An aspartate flanked by two valines on a short strand was the most distinctive residue of this site, a negative charge next to the largely nonpolar face of a helix. The target was a tail terminator protein, possibly just one domain of it, and the binder was a nanobody (VHH) of 113 residues. Every structure and binding effect described here was computed, and nothing was measured.

Target sequence: MLYDIVAYLTVHLSDPRWAGVDVAEDIDALAARAGQVDSGTAIIMPWNETGRPQALMGGGFRQKVDVQFVVGTVVRLYDGMMGAERAMAFDAYRSDIEAALAGVVIPGFFEPCELVGGETSPISTGVSIYAQTWATARFLTGA

Starting nanobody: DVQLQASGGGSVQAGGSLRLSCVASQNIFDFIAFGWYRQVPGSQRERVALIYDDDPDYAGSVEGRFTISRDNAKNSIYLQMNNLKPEDSAVYYCRAQGLNGYWGQGTQVTVSS

Predicted starting complex, target first:
């Protein structure tokens, strides 16, 4: 699951501005990782999974699982960067993520990705993250 | 921890060729993708080539001139750079992309006119 998201974004965040993709397991790891990676890194974090009641028609176990994940984009500030330049940098990264994910079914999943929400958060001196939560779905199958 | 050793940089005249190599300390079969990036002083590092499985992708500025490849038996990723231009002068870095990314140390490429 995380592998599928990481592989997809590694290929589809293709503009030279992107440094790559990383993973964090929770909010604290996200903040720590944001302090360690290059500007233009997308950090993927699992957020929430919710199983839906199984449809029992047709035999065999097949359960839909709603999945949410966070895409956090790290932007490092440097001397001389103005507030407008910073805002424009976030807009470019946001636009790329939205173009890559909105309405797309990531291989390994079964529903198009939908934006749940987005927030900007300062992480530390000179490091900011723009985090978006996305929703999709997968199926859990039995033996 | 994953270690990547990049090499093959040097000085060449415009129109020349260089081959960069990146050797991994671990089996590269276990990674999702590999990339070559370059950086000039005062600028952000930019991706010039990526290979996912055996399917390469290139920045427009190098397409047709650069070729990325991998050799799993040698735990190595290569960048063949042909028809080099002064604009290609930079420090070049390799990156191995697993669930997290790992960077090699840079190798300097200098192309004189």
């Amino acid at each position: 699951m995380l592998y599928d998201i990481v592989a997809y974004l590694t290929v589809h965040l293709s503009d030279p501005r992107w440094a790559g993709v990383d993973v964090a397991e929770d909010i604290d790891a996200l903040a720590a990782r944001a302090g360690q990676v290059d500007s233009g890194t997308a950090i993927i974090m699992p957020w929430n999974e919710t199983g839906r009641p199984q449809a029992l028609m047709g035999g065999g176990f097949r359960q839909k699982v709603d999945v949410q994940f966070v895409v956090g984009t790290v932007v490092r500030l440097y001397d001389g960067m103005m507030g407008a330049e910073r805002a424009m940098a976030f807009d470019a990264y946001r636009s790329d993520i939205e173009a890559a994910l909105a309405g797309v079914v990531i291989p390994g999943f079964f529903e198009p990705c939908e934006l749940v929400g987005g927030e900007t958060s300062p992480i530390s001196t000179g490091v900011s993250i723009y985090a978006q939560t996305w929703a999709t779905a997968r199926f859990l199958t039995g033996a | 921890d994953v270690q990547l050793q990049a090499s093959g940089g040097g000085s060449v005249q415009a129109g020349g060729s260089l081959r960069l190599s990146c050797v991994a300390s671990q089996n590269i079969f276990d990674f999702i993708a590999f990339g070559w990036y370059r950086q000039v002083p005062g600028s952000q590092r930019e991706r010039v080539a990526l290979i996912y499985d055996d399917d390469p992708d290139y920045a427009g500025s190098v397409e047709g001139r650069f070729t990325i490849s991998r050799d799993n038996a040698k735990n190595s990723i290569y960048l063949q750079m042909n028809n080099l231009k002064p604009e290609d002068s930079a420090v070049y870095y390799c990156r191995a992309q697993g669930l997290n990314g790992y960077w090699g140390q840079g190798t300097q490429v200098t192309v004189s006119s």

Residues are numbered sequentially along each chain, without an antibody numbering scheme. In the starting model, the nanobody's CDR1 and CDR2 lay against the target helix bearing Y3, V6, A7, T10 and V11. CDR3 reached both that helix and the target strand from G20 to V23, where the binder's R95 formed a salt bridge with the aspartate, D22. Framework residues met the target loop around P16, R17 and A19.

A script chose the mutations, all in the binder. Each mutant was built on the incumbent, the best design up to that point, and compared with it.

## Mutant 1: Q97M

Q97M versus the incumbent, still the starting design, was predicted to bind far more weakly. In CDR3, Q97 had rested against the target's T10 and V21 and hydrogen bonded to the V21 backbone. With methionine there, the nanobody could not be placed reliably on the target. Methionine has a similar reach but no amide, so the likely inference was that this position needed a hydrogen bonding group as well as bulk. The mutation was dropped.

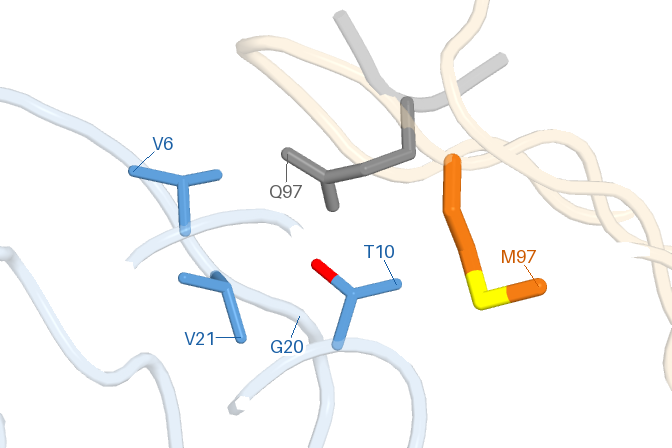
Q97M beside target residues V6, T10, G20 and V21, with the old side chain in gray, the new one in orange and the target's residues in blue. Dashes in these pictures mark polar contacts in a single prediction; the text goes by what most predictions agree on, which may be fewer bonds.

## Mutant 2: L50W

The predicted outcome of L50W was a loss of binding to the target. L50, in CDR2, lay against the target's T10, and tryptophan kept that contact without finding another. Meanwhile, the binder's framework residue R47 gave up its hydrogen bond to the target backbone at T10 and made one at L13. The large indole may have crowded a spot that leucine already filled adequately. Leucine stayed.

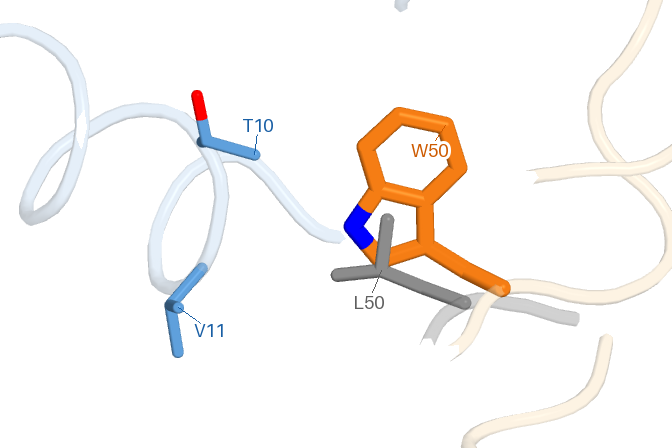
L50W with target residues T10 and V11.

## Mutant 3: A33G

In the presence of A33G, modelled binding appeared diminished. A33, in CDR1, only grazed the target's T10, and glycine had no lasting contact at all. The binder's R47 picked up a hydrogen bond to the backbone of target L13, yet the mutant still fell behind. Losing the methyl group may have left a small gap or made the binder's backbone more flexible. Alanine was retained.

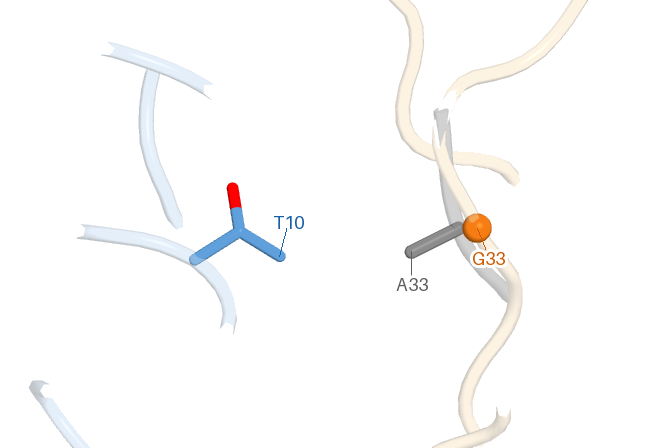
A33G with target residue T10.

## Mutant 4: Y52E

Scoring Y52E suggested better binding to the target. This CDR2 position leaned on the target's V11 both as tyrosine and as glutamate, whose methylene groups can still offer a small nonpolar surface. Elsewhere, the binder's R47 came into contact with target S14. No salt bridge or hydrogen bond appeared for the new carboxylate, so the contacts gave little explanation for the gain. Y52E was carried into the new incumbent.

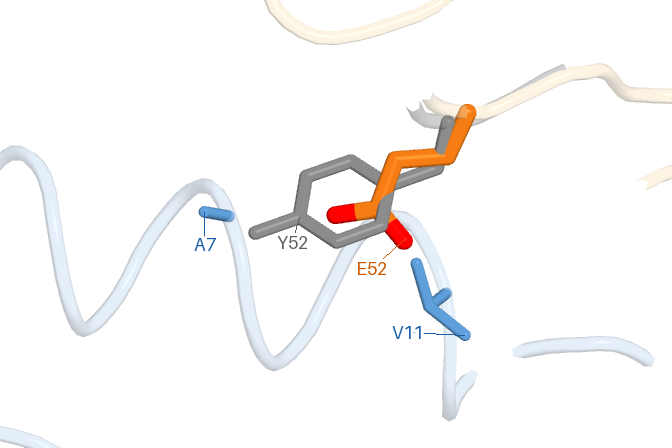
Y52E with target residues A7 and V11.

## Mutant 5: I28V+P56A+G98S

Here I28V+P56A+G98S was examined, and predicted binding was diminished by it. Neither position 28 in CDR1 nor position 56 in CDR2 made lasting contact with the target, before or after. Position 98 in CDR3 just brushed target V6 as either glycine or serine. The contacts did not account for the loss, and no single mutation could be blamed. The Y52E design remained the incumbent.

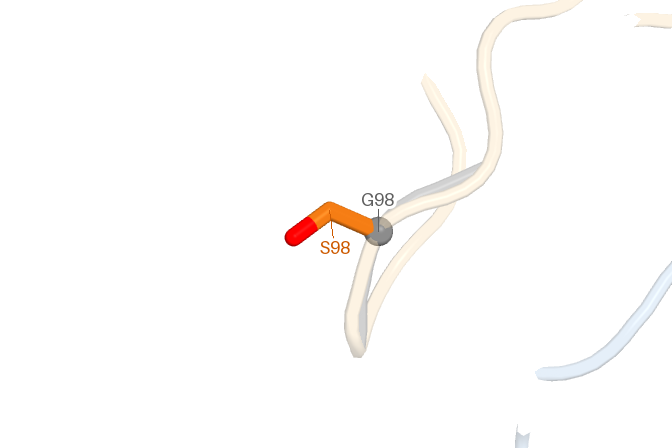
G98S, with no target residue near enough to be drawn.

## Mutant 6: I32M+A33N

Against the incumbent, I32M+A33N was computed to bind much more weakly. I32, in CDR1, had nestled against Y3, V6 and A7 of the target helix, while its neighbor A33 lightly touched T10. The mutant gave no dependable model of the complex. Methionine replaced a compact, branched side chain with a flexible one, and asparagine put a larger polar group where a methyl had been. Either could have spoiled the fit against the helix, and both were discarded.

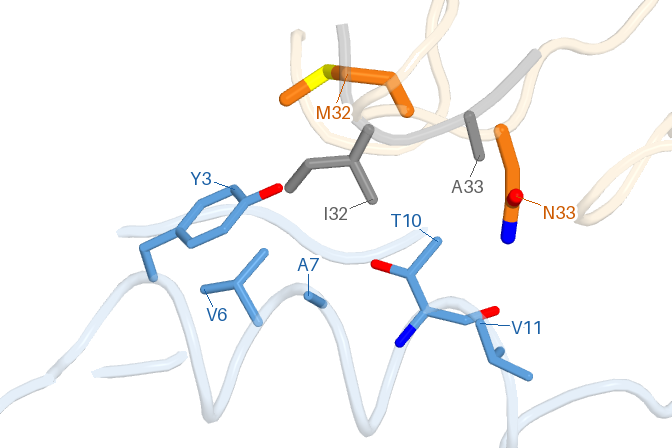
I32M+A33N with target residues Y3, V6, A7, T10 and V11.

## Mutant 7: I32A

The outcome of I32A was a large predicted loss of binding. With this mutation alone, the nanobody no longer settled into a credible position. Alanine is probably too short to cover the patch formed by the target's Y3, V6 and A7. This isolated the importance of position 32 and suggested that it needed substantial nonpolar bulk, possibly in isoleucine's particular shape. I32 was kept.

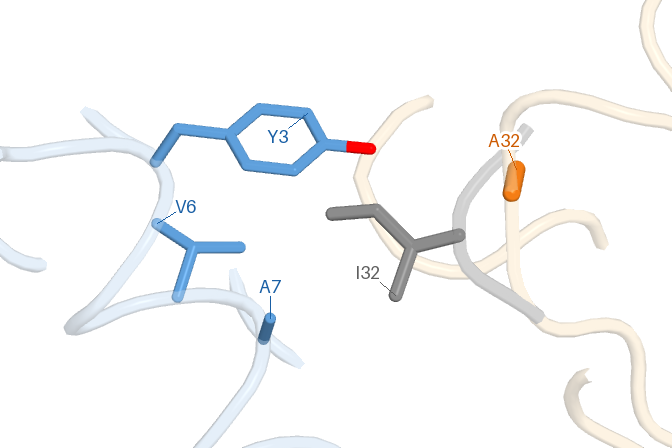
I32A laid onto the incumbent's pose, with target residues Y3, V6 and A7.

## Mutant 8: F31L+A33G+E52P

With F31L+A33G+E52P present, modelled binding appeared greatly diminished. In the incumbent, F31 of CDR1 had no persistent target contact, A33 grazed target T10, and E52 lay against target V11. No trustworthy complex emerged for the mutant. A33G had already been unfavorable alone, proline could have distorted the CDR2 backbone, and F31 may have supported CDR1 from within. Their shares could not be separated, and none was carried forward.

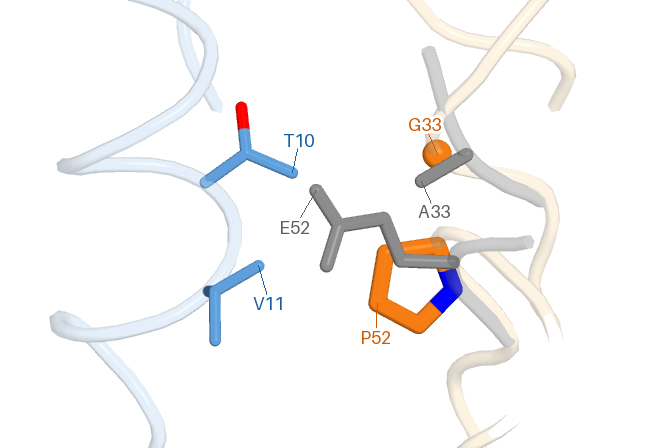
E52P and A33G laid onto the incumbent's pose, with target residues T10 and V11.

## Mutant 9: G98Y

Scoring G98Y suggested far poorer binding. G98 had only a glancing contact with target V6, but with tyrosine the binding arrangement became too uncertain to interpret. Position 98 sits between the binder's Q97 and L99, both closely engaged with the target, so a bulky ring may have disturbed the CDR3 shape that presented them. The much smaller serine in mutant 5 had left the contacts intact. The incumbent stood.

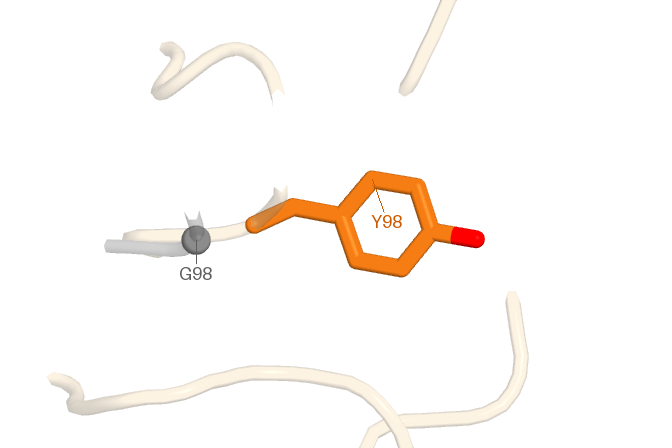
G98Y laid onto the incumbent's pose, with no target residue near enough to be drawn.

## Mutant 10: L99Q

L99Q was examined next, and predicted binding was sharply diminished by it. L99, in CDR3, had spanned Y3 and V6 on the target helix and V23 on the strand. Glutamine held on to V23 but lost the helix. A polar amide was presumably a poor partner for this hydrophobic surface, and a new hydrogen bond from the binder's R47 to the backbone of target L13 did not compensate. Leucine was retained.

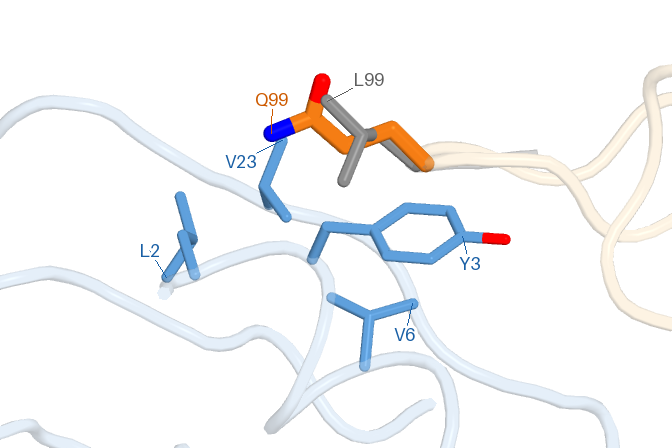
L99Q with target residues L2, Y3, V6 and V23.

## Mutant 11: D57Q+G98S

D57Q+G98S versus the incumbent came out stronger in predicted binding. D57, in CDR2, had only skimmed target S14, whereas Q57 hydrogen bonded to the backbone of target V11. Glutamine is longer than aspartate and can donate a hydrogen bond to a backbone carbonyl, which a charged carboxylate cannot. S98 brushed target V6 just as glycine had, and the binder's R47 lost its contact with S14.

The new bond was a plausible source of the gain, although D57Q was not tested alone. Both mutations joined Y52E in the new incumbent.

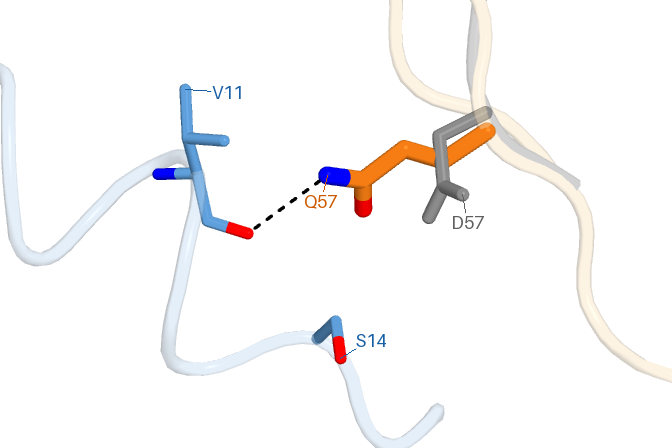
D57Q with target residues V11 and S14.

## Mutant 12: L50F+Q97L+N100L

The computed outcome of L50F+Q97L+N100L was a severe loss of binding. In the incumbent, L50 lay against the target's T10 and V11, and Q97 touched T10 and V21 while bonding to the V21 backbone. N100, in CDR3, hydrogen bonded to target R33 and the V23 backbone. The mutant could not be positioned with any certainty. Leucine side chains cannot replace amide hydrogen bonds, and phenylalanine enlarged position 50. The result agreed with Q97M and L50W without singling out a cause, and the set was dropped.

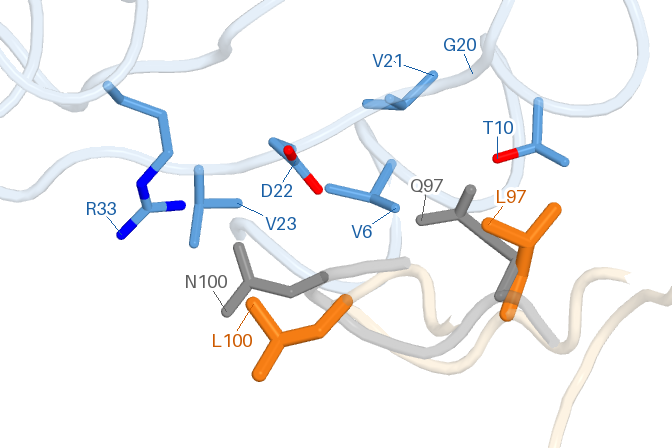
N100L and Q97L laid onto the incumbent's pose, with target residues V6, T10, G20, V21, D22, V23 and R33.

## Mutant 13: R95Q+Q97T+L99D

In the presence of R95Q+Q97T+L99D, predicted binding appeared drastically diminished. R95 had touched target G20, bonded to the V21 backbone and paired with D22. Q97 had also bonded to V21, and L99 had covered the target's L2, Y3, V6 and V23. No reliable complex remained. R95Q removed the charge that complemented D22, threonine at 97 was probably too short to reach the strand, and L99D brought a negative charge to a hydrophobic patch. Any of these might have sufficed, and the incumbent was unchanged.

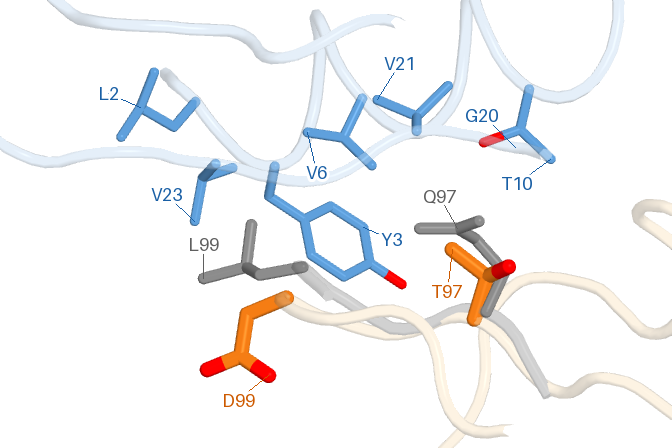
Q97T and L99D laid onto the incumbent's pose, with target residues L2, Y3, V6, T10, G20, V21 and V23.

## Mutant 14: F29S+E52Y+P56A

Scoring F29S+E52Y+P56A suggested improved binding. Positions 29 in CDR1 and 56 in CDR2 made no lasting target contact in either form, and the restored Y52 rested on target V11 as glutamate had. The contacts left the gain unexplained. Glutamate had beaten tyrosine in mutant 4, and P56A had been part of a losing set in mutant 5, so either their effects depended on the background or F29S made the difference. All three mutations entered the new incumbent.

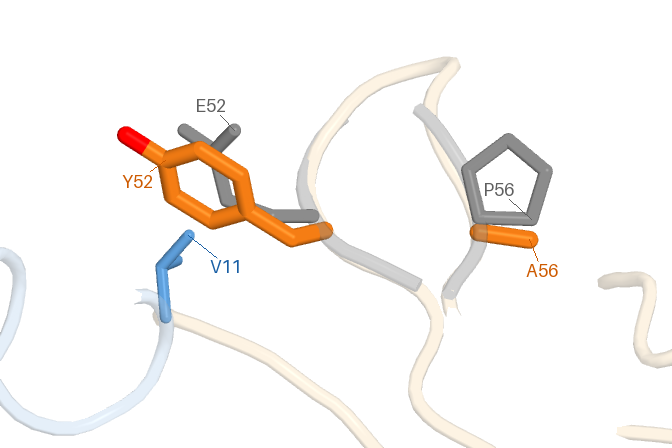
E52Y and P56A with target residue V11.

## Mutant 15: S29Y+Q57D

When S29Y+Q57D was examined, modelled binding was greatly diminished. Position 29 still had no stable target contact. Aspartate at 57 lost the hydrogen bond to the backbone of target V11 and scarcely reached that residue. In the binder's framework, R47 lost its bond to the backbone of target L13, while Q44 gained one to that of S39. The result mirrored mutant 11 and strengthened the case for Q57, though S29Y could also have contributed. Neither mutation was kept.

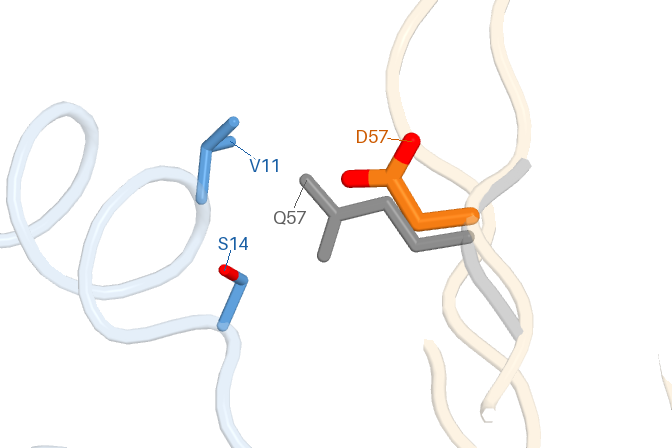
Q57D with target residues V11 and S14.

## The resulting design

Mutant 14 was the best design overall. It differed from the start by F29S+P56A+D57Q+G98S, with position 52 back at tyrosine. Its modelled interface was well defined, and its predicted binding was far better than that of the starting nanobody.

Final nanobody: DVQLQASGGGSVQAGGSLRLSCVASQNISDFIAFGWYRQVPGSQRERVALIYDDDAQYAGSVEGRFTISRDNAKNSIYLQMNNLKPEDSAVYYCRAQSLNGYWGQGTQVTVSS

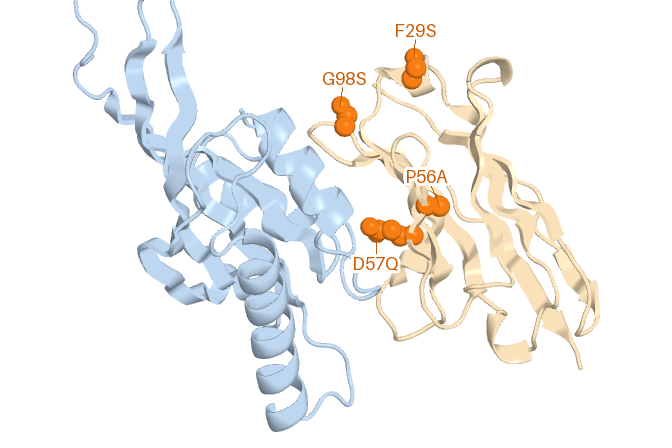
The whole final complex, with the target in pale blue, the binder in pale orange and the side chains that differ from the start as orange spheres.

## What the target wanted

The predictions favored hydrophobic side chains against the target helix: the binder's I32 on Y3, V6 and A7, and L99 on L2, Y3, V6 and the adjacent V23. Near target T10, they favored a modest leucine at binder position 50 and alanine at 33. Position 52 accepted tyrosine or glutamate against target V11, and the best design had Q57 bonding to the V11 backbone.

Along the target strand, the favored partners were polar. The binder's Q97 bonded to the V21 backbone, N100 to the V23 backbone, and R95 supplied a positive charge for D22, though only Q97 was tested alone. Binder residues Y37, Q44, R45, E46, R47 and G101 completed the interface and were never mutated.

The predictions argued against shrinking I32, making position 99 polar, removing the amide at 97, placing glycine at 33, or putting a large ring at 50 or at 98, where glycine or serine fitted. With less certainty, they also disfavored returning position 57 to aspartate.